# Side-chain swaps in a nanobody against a bacterial DUF2384 protein

The target, a bacterial DUF2384 domain-containing protein: MQAAEKAILMVGNKLGLNLSEVAAALNVHPRTVYRYKNHESVPSPDVRDRLGKLREISQLLTEVFVDQEAQLDWLYGSVPMLLGQRPIDKIRKGELDEVISILAGIHSGAFA

The starting nanobody, numbered sequentially along the chain: EVQLVESGGGLVQAGGSLRLSCVASGITEDSYAMAWYRQPPGNERDWVATIINESTNYADSVKGRFTVSRDNAKNTLYLQMNSLEPEDTATYYCWDYYRRIWGQGTLVTVSS

Predicted structure:
Amino acid sequence: MQAAEKAILMVGNKLGLNLSEVAAALNVHPRTVYRYKNHESVPSPDVRDRLGKLREISQLLTEVFVDQEAQLDWLYGSVPMLLGQRPIDKIRKGELDEVISILAGIHSGAFA
Amino acid sequence: EVQLVESGGGLVQAGGSLRLSCVASGITEDSYAMAWYRQPPGNERDWVATIINESTNYADSVKGRFTVSRDNAKNTLYLQMNSLEPEDTATYYCWDYYRRIWGQGTLVTVSS
């Protein structure tokens, strides 16, 4: 209960997402995210997995980039490995695995 | 069509204070990641402060003297600048990360 609320607030603050956009990233209705935040329901295993992916993105950004400005430049900029799409837009659509894969590649030194 | 309009710049004595405003016209939500930059005369634009939702971060040169804040009801970003020094002389710009737009700037001149 408290863990889901903390995770939602942390990823929203890290990624610049309001609650409606967090709902889209989690593939749930915005009303459902309000219920999680207000302790009125508990995330399903699938939703917890997607929250975990949002936390992983947030952590990888910190590990890959030297400071917050670099993290934001990447998140909100066009990325060639996403065919010119923006990581923030992929996140808002709930397409989290592709963003994680690219960040993990950068983190490991696989991409320049 | 969204525009950012800065105001509050002017001439101030060293040790003085100013509060800058940046008003977003048009869209009233989803500007959760915003920043202040400044461009000293004859120099490149430098990062000053960033606000993401309620989380703030500052350049070392302004920590403790400048405070970024936001009034979401007025779509306004603020920069409170205290203990101003001649080195703070610059044109100050606000930046919207999601829309990737700059304001037109407001000039701050700090005299000795």
């Amino acid at each position: 209960m408290q863990a889901a609320e903390k995770a939602i607030l942390m990823v929203g603050n890290k990624l610049g997402l309001n609650l409606s956009e967090v709902a889209a990233a989690l593939n749930v209705h915005p009303r459902t995210v309000y219920r999680y935040k207000n302790h009125e329901s508990v995330p399903s295993p699938d939703v917890r997995d997607r929250l975990g992916k949002l936390r992983e993105i947030s952590q990888l950004l910190t590990e890959v980039f030297v400071d917050q400005e670099a993290q934001l430049d990447w998140l909100y900029g066009s990325v060639p490995m996403l065919l010119g799409q923006r990581p923030i837009d992929k996140i808002r659509k709930g397409e989290l695995d592709e963003v994680i894969s690219i960040l993990a590649g950068i983190h490991s030194g696989a991409f320049a | 069509e969204v525009q950012l309009v800065e105001s509050g710049g002017g001439l101030v004595q060293a040790g003085g204070s100013l509060r800058l405003s940046c008003v977003a016209s048009g869209i009233t939500e989803d500007s959760y990641a915003m920043a202040w930059y400044r461009q000293p005369p004859g120099n490149e634009r430098d990062w000053v402060a960033t606000i993401i939702n309620e989380s703030t971060n500052y350049a070392d040169s302004v920590k403790g003297r400048f405070t970024v804040s936001r009034d979401n009801a007025k779509n306004t970003l603020y920069l409170q600048m205290n203990s101003l020094e001649p080195e703070d002389t610059a044109t100050y710009y606000c930046w919207d990360y999601y829309r990737r737009i700059w304001g037109q700037g407001t000039l701050v001149t700090v005299s000795s």

Nothing here was measured; the structures and binding effects alike are computational predictions.

1. The first candidate was A33V, in the binder's CDR1, where the alanine rested against the target's Y76. The swap was predicted to favor binding, and this design became the parent. Valine kept Y76 and also reached the target's L72, so its extra methyl groups probably filled out a hydrophobic patch. Elsewhere, the binder's S55 met the target's N13, while binder residues W47, T50 and Y97 lost their hydrogen bonds to the target's E69.

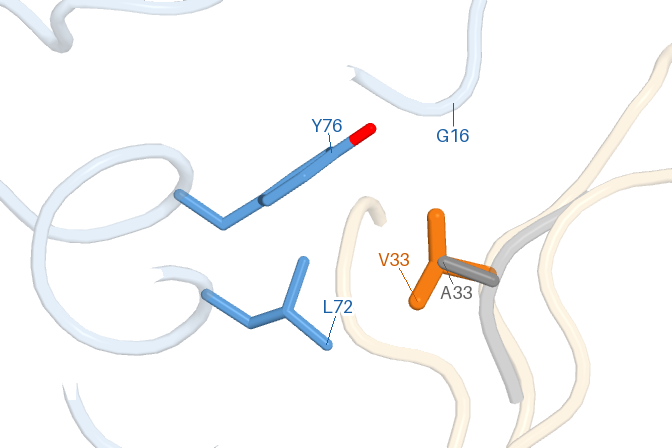
A33V beside target residues G16, L72 and Y76, with the old side chain gray, the new one orange and the target's residues blue. Here and below, any dashes link polar atoms that lie close in one sampled model; the text follows the consensus of the predictions, so the two can differ.

2. Y97F removed the hydroxyl from a CDR3 tyrosine that lay against the target's L72 and Y76. The variant's predicted grip was looser than the parent's, and the swap was dropped. Phenylalanine touched the same residues, and the parent had already lost the hydrogen bond from this position to E69, so the contacts did not explain the decline.

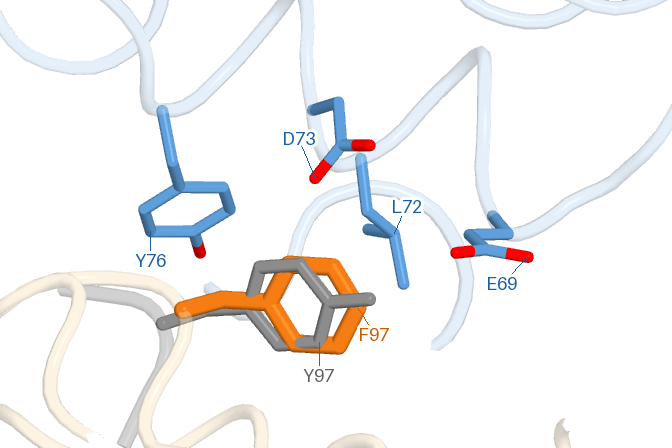
Y97F with target residues E69, L72, D73 and Y76.

3. Y97L put a branched aliphatic side chain in place of that same ring against the target's L72 and Y76. This binder was predicted to stick far worse than the parent, which was kept. No reliable binding position emerged. Hydrophobicity alone was apparently insufficient, perhaps because leucine lacks the reach and flat face of an aromatic ring.

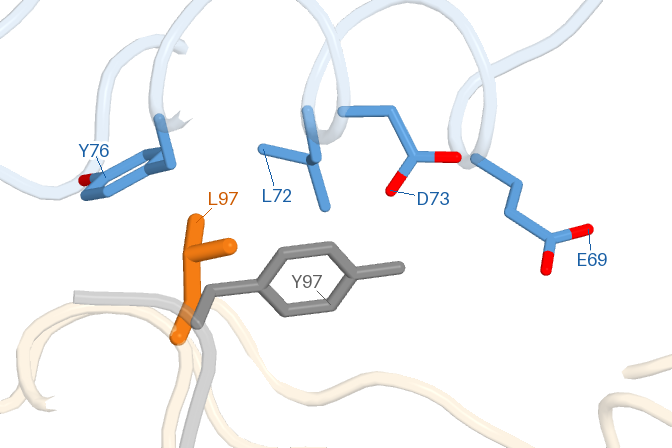
Y97L laid onto the parent's pose, with target residues E69, L72, D73 and Y76.

4. D30Q changed a CDR1 aspartate that had no persistent contact with the target. Here, computed binding got much worse, and the aspartate stayed. Glutamine made no lasting contact either, leaving the loss unexplained at the interface. An effect on loop shape or overall charge was possible, though only a guess.

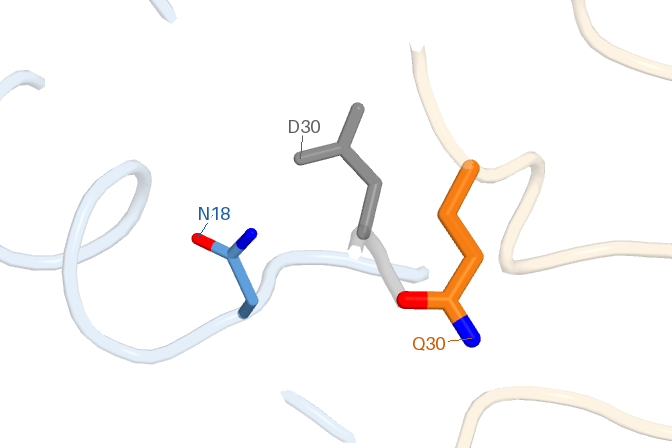
D30Q with the target's N18.

5. R99N replaced a CDR3 arginine that did not steadily touch the target. With this swap, predicted binding was roughly maintained, and the parent remained unchanged. Asparagine also stayed clear of the target, suggesting that the interface had little use for the arginine's length or charge.

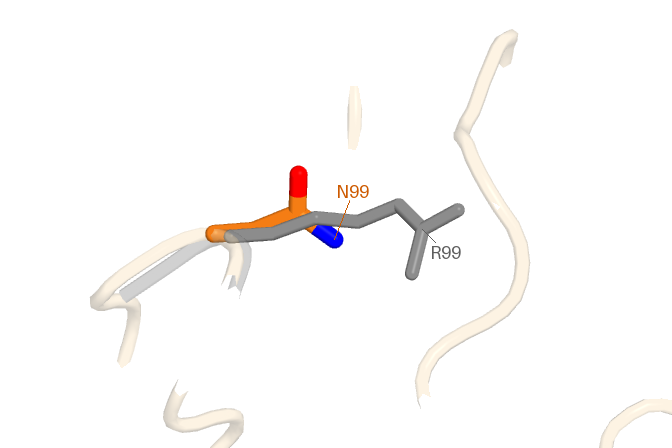
R99N, with no target residue close enough to be drawn.

6. I52K introduced a charge in CDR2, where isoleucine nestled against the target's N13 and L72. The computed effect was strongly unfavorable, and the swap was discarded. The variant could not be placed on the target with confidence. A long, flexible side chain with a water-loving tip was probably a poor substitute for a compact hydrophobic one beside L72.

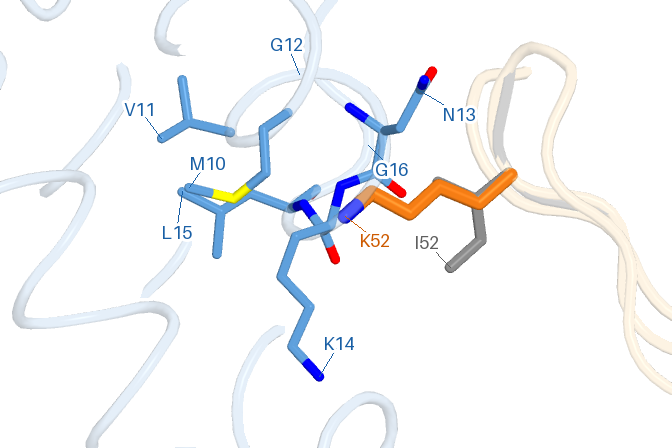
I52K laid onto the parent's pose, with the target's M10 through G16.

7. N57Y, also in CDR2, replaced an asparagine that was hydrogen-bonded to the target's Q68. The modelled grip was far looser than before, so the parent stood. Tyrosine leaned on Q68 without that bond, and the binder shifted, losing the hydrogen bond from its N53 to the backbone of the target's L17 and the contact of its S55 with the target's N13. The bulky ring may have nudged CDR2 out of register.

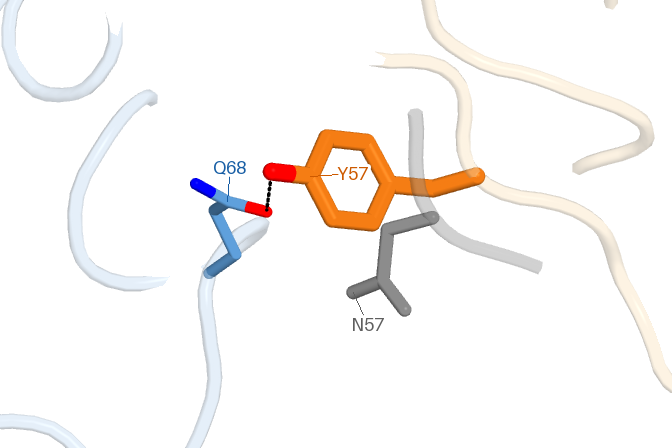
N57Y with the target's Q68.

8. Y97D placed a short acid where the binder's tyrosine covered the target's L72 and Y76. This candidate was expected to adhere much more weakly than the parent and was set aside. Its placement was uncertain. Losing the ring was likely the main cost, and a negative charge near the target's E69 and D73 may have added to it.

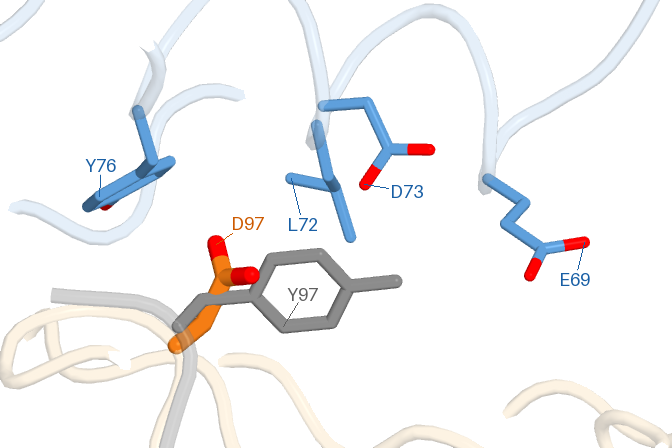
Y97D laid onto the parent's pose, with target residues E69, L72, D73 and Y76.

9. Y98R changed a well-connected CDR3 tyrosine. Its ring lay against the target's Y76, R86, I88 and R92, it hydrogen-bonded to D89 and R92, and its backbone bonded to R86. Predicted binding got better, and A33V+Y98R became the parent. Arginine kept the Y76 contact and the backbone bond, gave up the other links, and formed a salt bridge with the target's E21 and a hydrogen bond to the backbone of G16. The binder's S31 also bonded to that backbone and touched the target's L17. These gains apparently outweighed both the lost contacts and the nearby like charge of the target's R92.

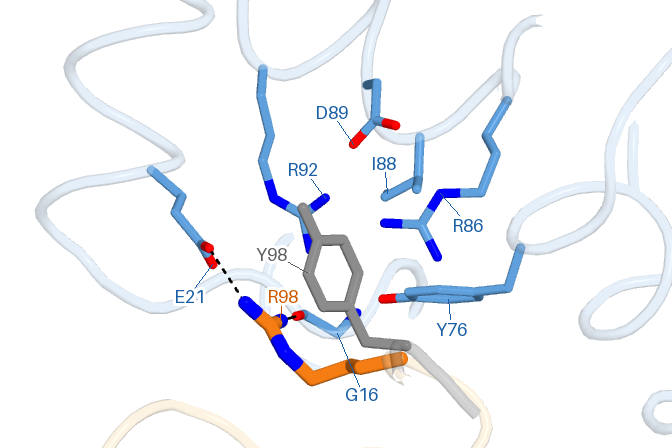
Y98R with target residues G16, E21, Y76, R86, I88, D89 and R92.

10. Y97G removed the side chain of the binder's tyrosine, which in the new parent touched the target's D73 as well as L72 and Y76. With glycine there, computed binding was sharply reduced, and the swap was rejected. No dependable arrangement of the complex was found. Glycine presumably left the patch uncovered and may also have loosened CDR3.

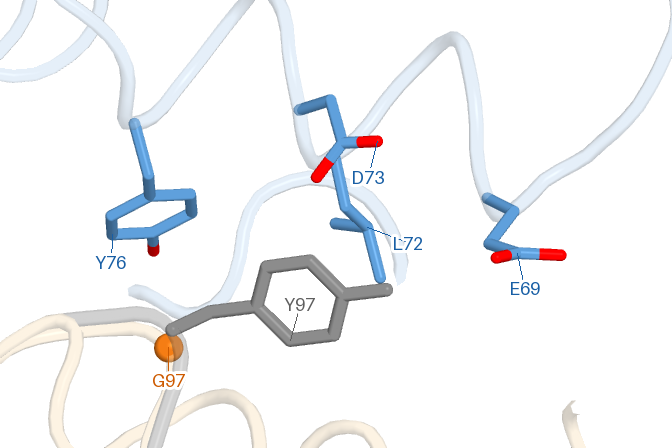
Y97G laid onto the parent's pose, with target residues E69, L72, D73 and Y76.

11. Y97P exchanged the tyrosine on the target's L72, D73 and Y76 for a small ring tied to the backbone. The prediction was heavily unfavorable, and the parent was retained. The binder settled into no convincing position. Proline probably could not span the surface that tyrosine covered, and its constrained backbone may have distorted the loop.

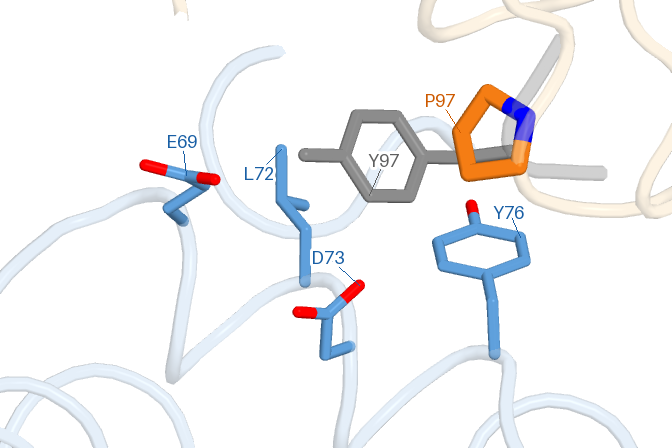
Y97P laid onto the parent's pose, with target residues E69, L72, D73 and Y76.

12. R98H replaced the binder's arginine, which paired with the target's E21, bonded to G16 and R86, and rested on Y76 close to R92. The predicted hold was looser than the parent's, so arginine stayed. Histidine kept Y76 and the backbone bond to R86 and gained a hydrogen bond to R92, but lost E21 and G16. The binder's S31 also lost touch with the target's N18. Like tyrosine, histidine seemed to lack the reach and steady positive charge needed to engage E21.

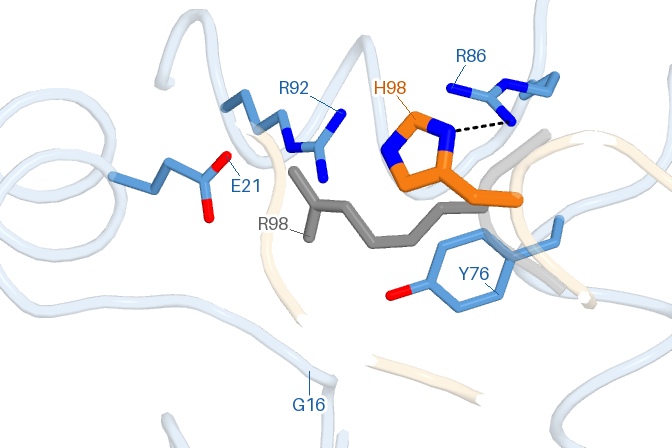
R98H with target residues G16, E21, Y76, R86 and R92.

13. Y97Q offered a neutral polar side chain in place of the binder's ring on the target's L72, D73 and Y76. It was modelled as sticking far less well than the parent and was not carried forward. Its position on the target was unresolved. Because glutamine is uncharged, the result suggested that the missing aromatic surface was damaging even without any repulsion.

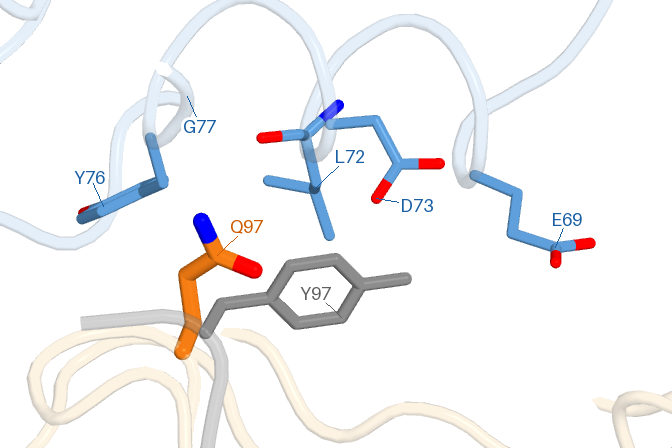
Y97Q laid onto the parent's pose, with target residues E69, L72, D73, Y76 and G77.

14. I52Y put a large ring where the binder's isoleucine met the target's N13 and L72. In this case predicted binding fell steeply, and isoleucine was kept. The complex had no trustworthy geometry. Tyrosine, like lysine, is longer than isoleucine and ends in a polar group, so crowding or a polarity mismatch could have been responsible.

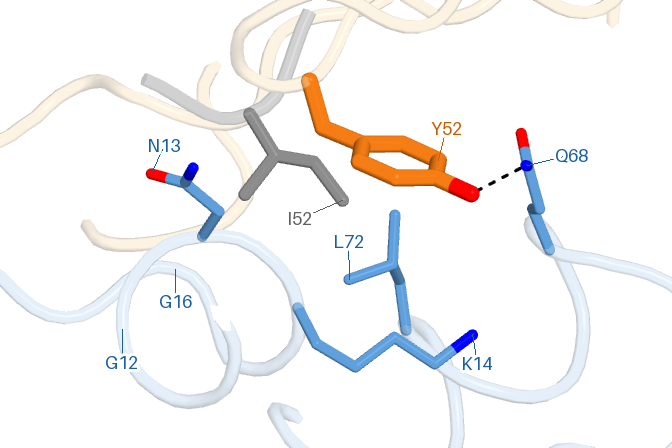
I52Y with target residues G12, N13, K14, G16, Q68 and L72.

15. Y97W enlarged the binder's aromatic side chain against the target's L72, D73 and Y76. With tryptophan in place, binding was expected to be reduced, and the parent stood. The indole kept those contacts and added the target's E69. The binder's R100 gained a salt bridge to the target's D73, and its Y32 touched and hydrogen-bonded to the target's N18, but its S31 lost the target's G16, L17 and N18. The larger ring may have disturbed the seating of CDR1. Even so, the aromatic replacements cost less than any of the others tried here.

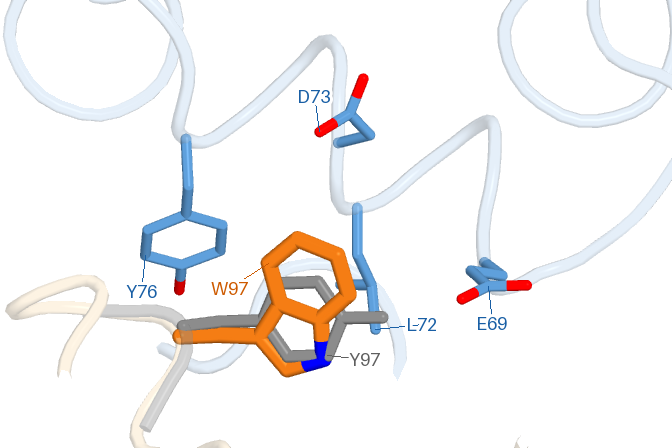
Y97W with target residues E69, L72, D73 and Y76.

16. I52Q substituted an uncharged amide for the binder's isoleucine against the target's N13 and L72. The computed effect was markedly unfavorable, and the swap was abandoned. No well-defined binding mode appeared. With tyrosine also poorly tolerated, charge was unlikely to be the whole problem; the site seemed to prefer a compact, nonpolar shape.

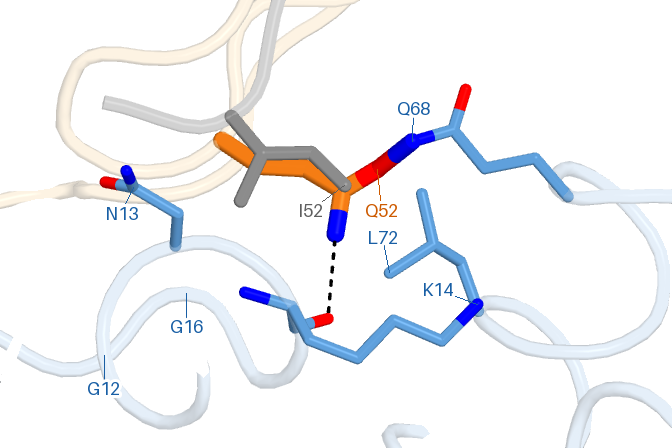
I52Q with target residues G12, N13, K14, G16, Q68 and L72.

17. I52R brought a long, basic side chain to the binder's contact with the target's N13 and L72. Its predicted grip was much weaker than the parent's, and it was not adopted. The binder again could not be positioned reliably. Every replacement tried here was both longer and more polar than isoleucine, so the effects of size and polarity could not be separated.

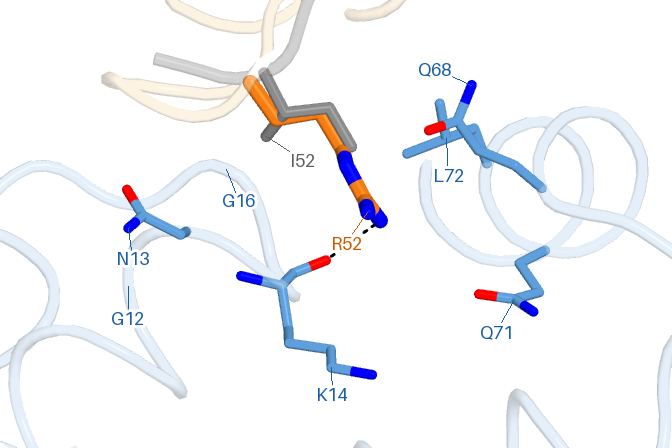
I52R with target residues G12, N13, K14, G16, Q68, Q71 and L72.

The best design was A33V+Y98R, with a confidently modelled interface and far better predicted binding than the starting nanobody: EVQLVESGGGLVQAGGSLRLSCVASGITEDSYVMAWYRQPPGNERDWVATIINESTNYADSVKGRFTVSRDNAKNTLYLQMNSLEPEDTATYYCWDYRRRIWGQGTLVTVSS

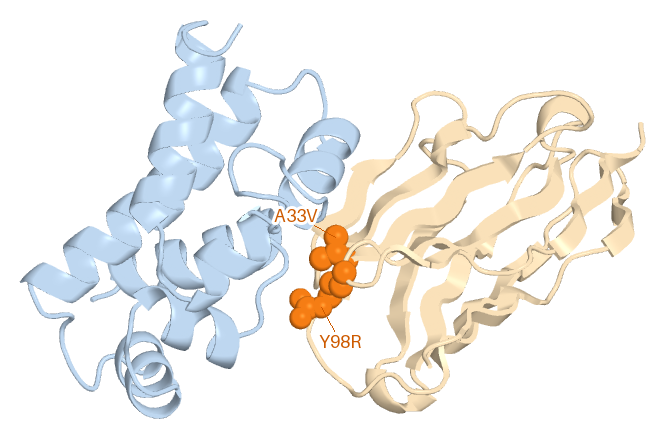
The whole final complex, with the target pale blue, the binder pale orange and the side chains that differ from the start as orange spheres.

The predictions favored a binder that covered the target's helical L72 and Y76 with well-fitted hydrophobic side chains: valine over alanine at binder position 33, isoleucine at 52, and tyrosine at 97, ahead of the other aromatics tried. At 98 they favored arginine, long and positive enough to pair with the target's E21 while bonding to the backbone of G16. At 57 they preferred a small polar residue that could hydrogen-bond to the target's Q68.

Around this core, the binder's S31 and N53 bonded to the target's backbone between G12 and L17, and framework residues Y37 and W47 met the target's E69, although none of these was swapped. The changes the predictions most discouraged were nonaromatic residues at binder position 97, longer and more polar ones at 52, and a bulky ring at 57. Lack of contact was no guarantee of freedom: binder position 99 tolerated asparagine, but position 30 strongly favored its aspartate over glutamine.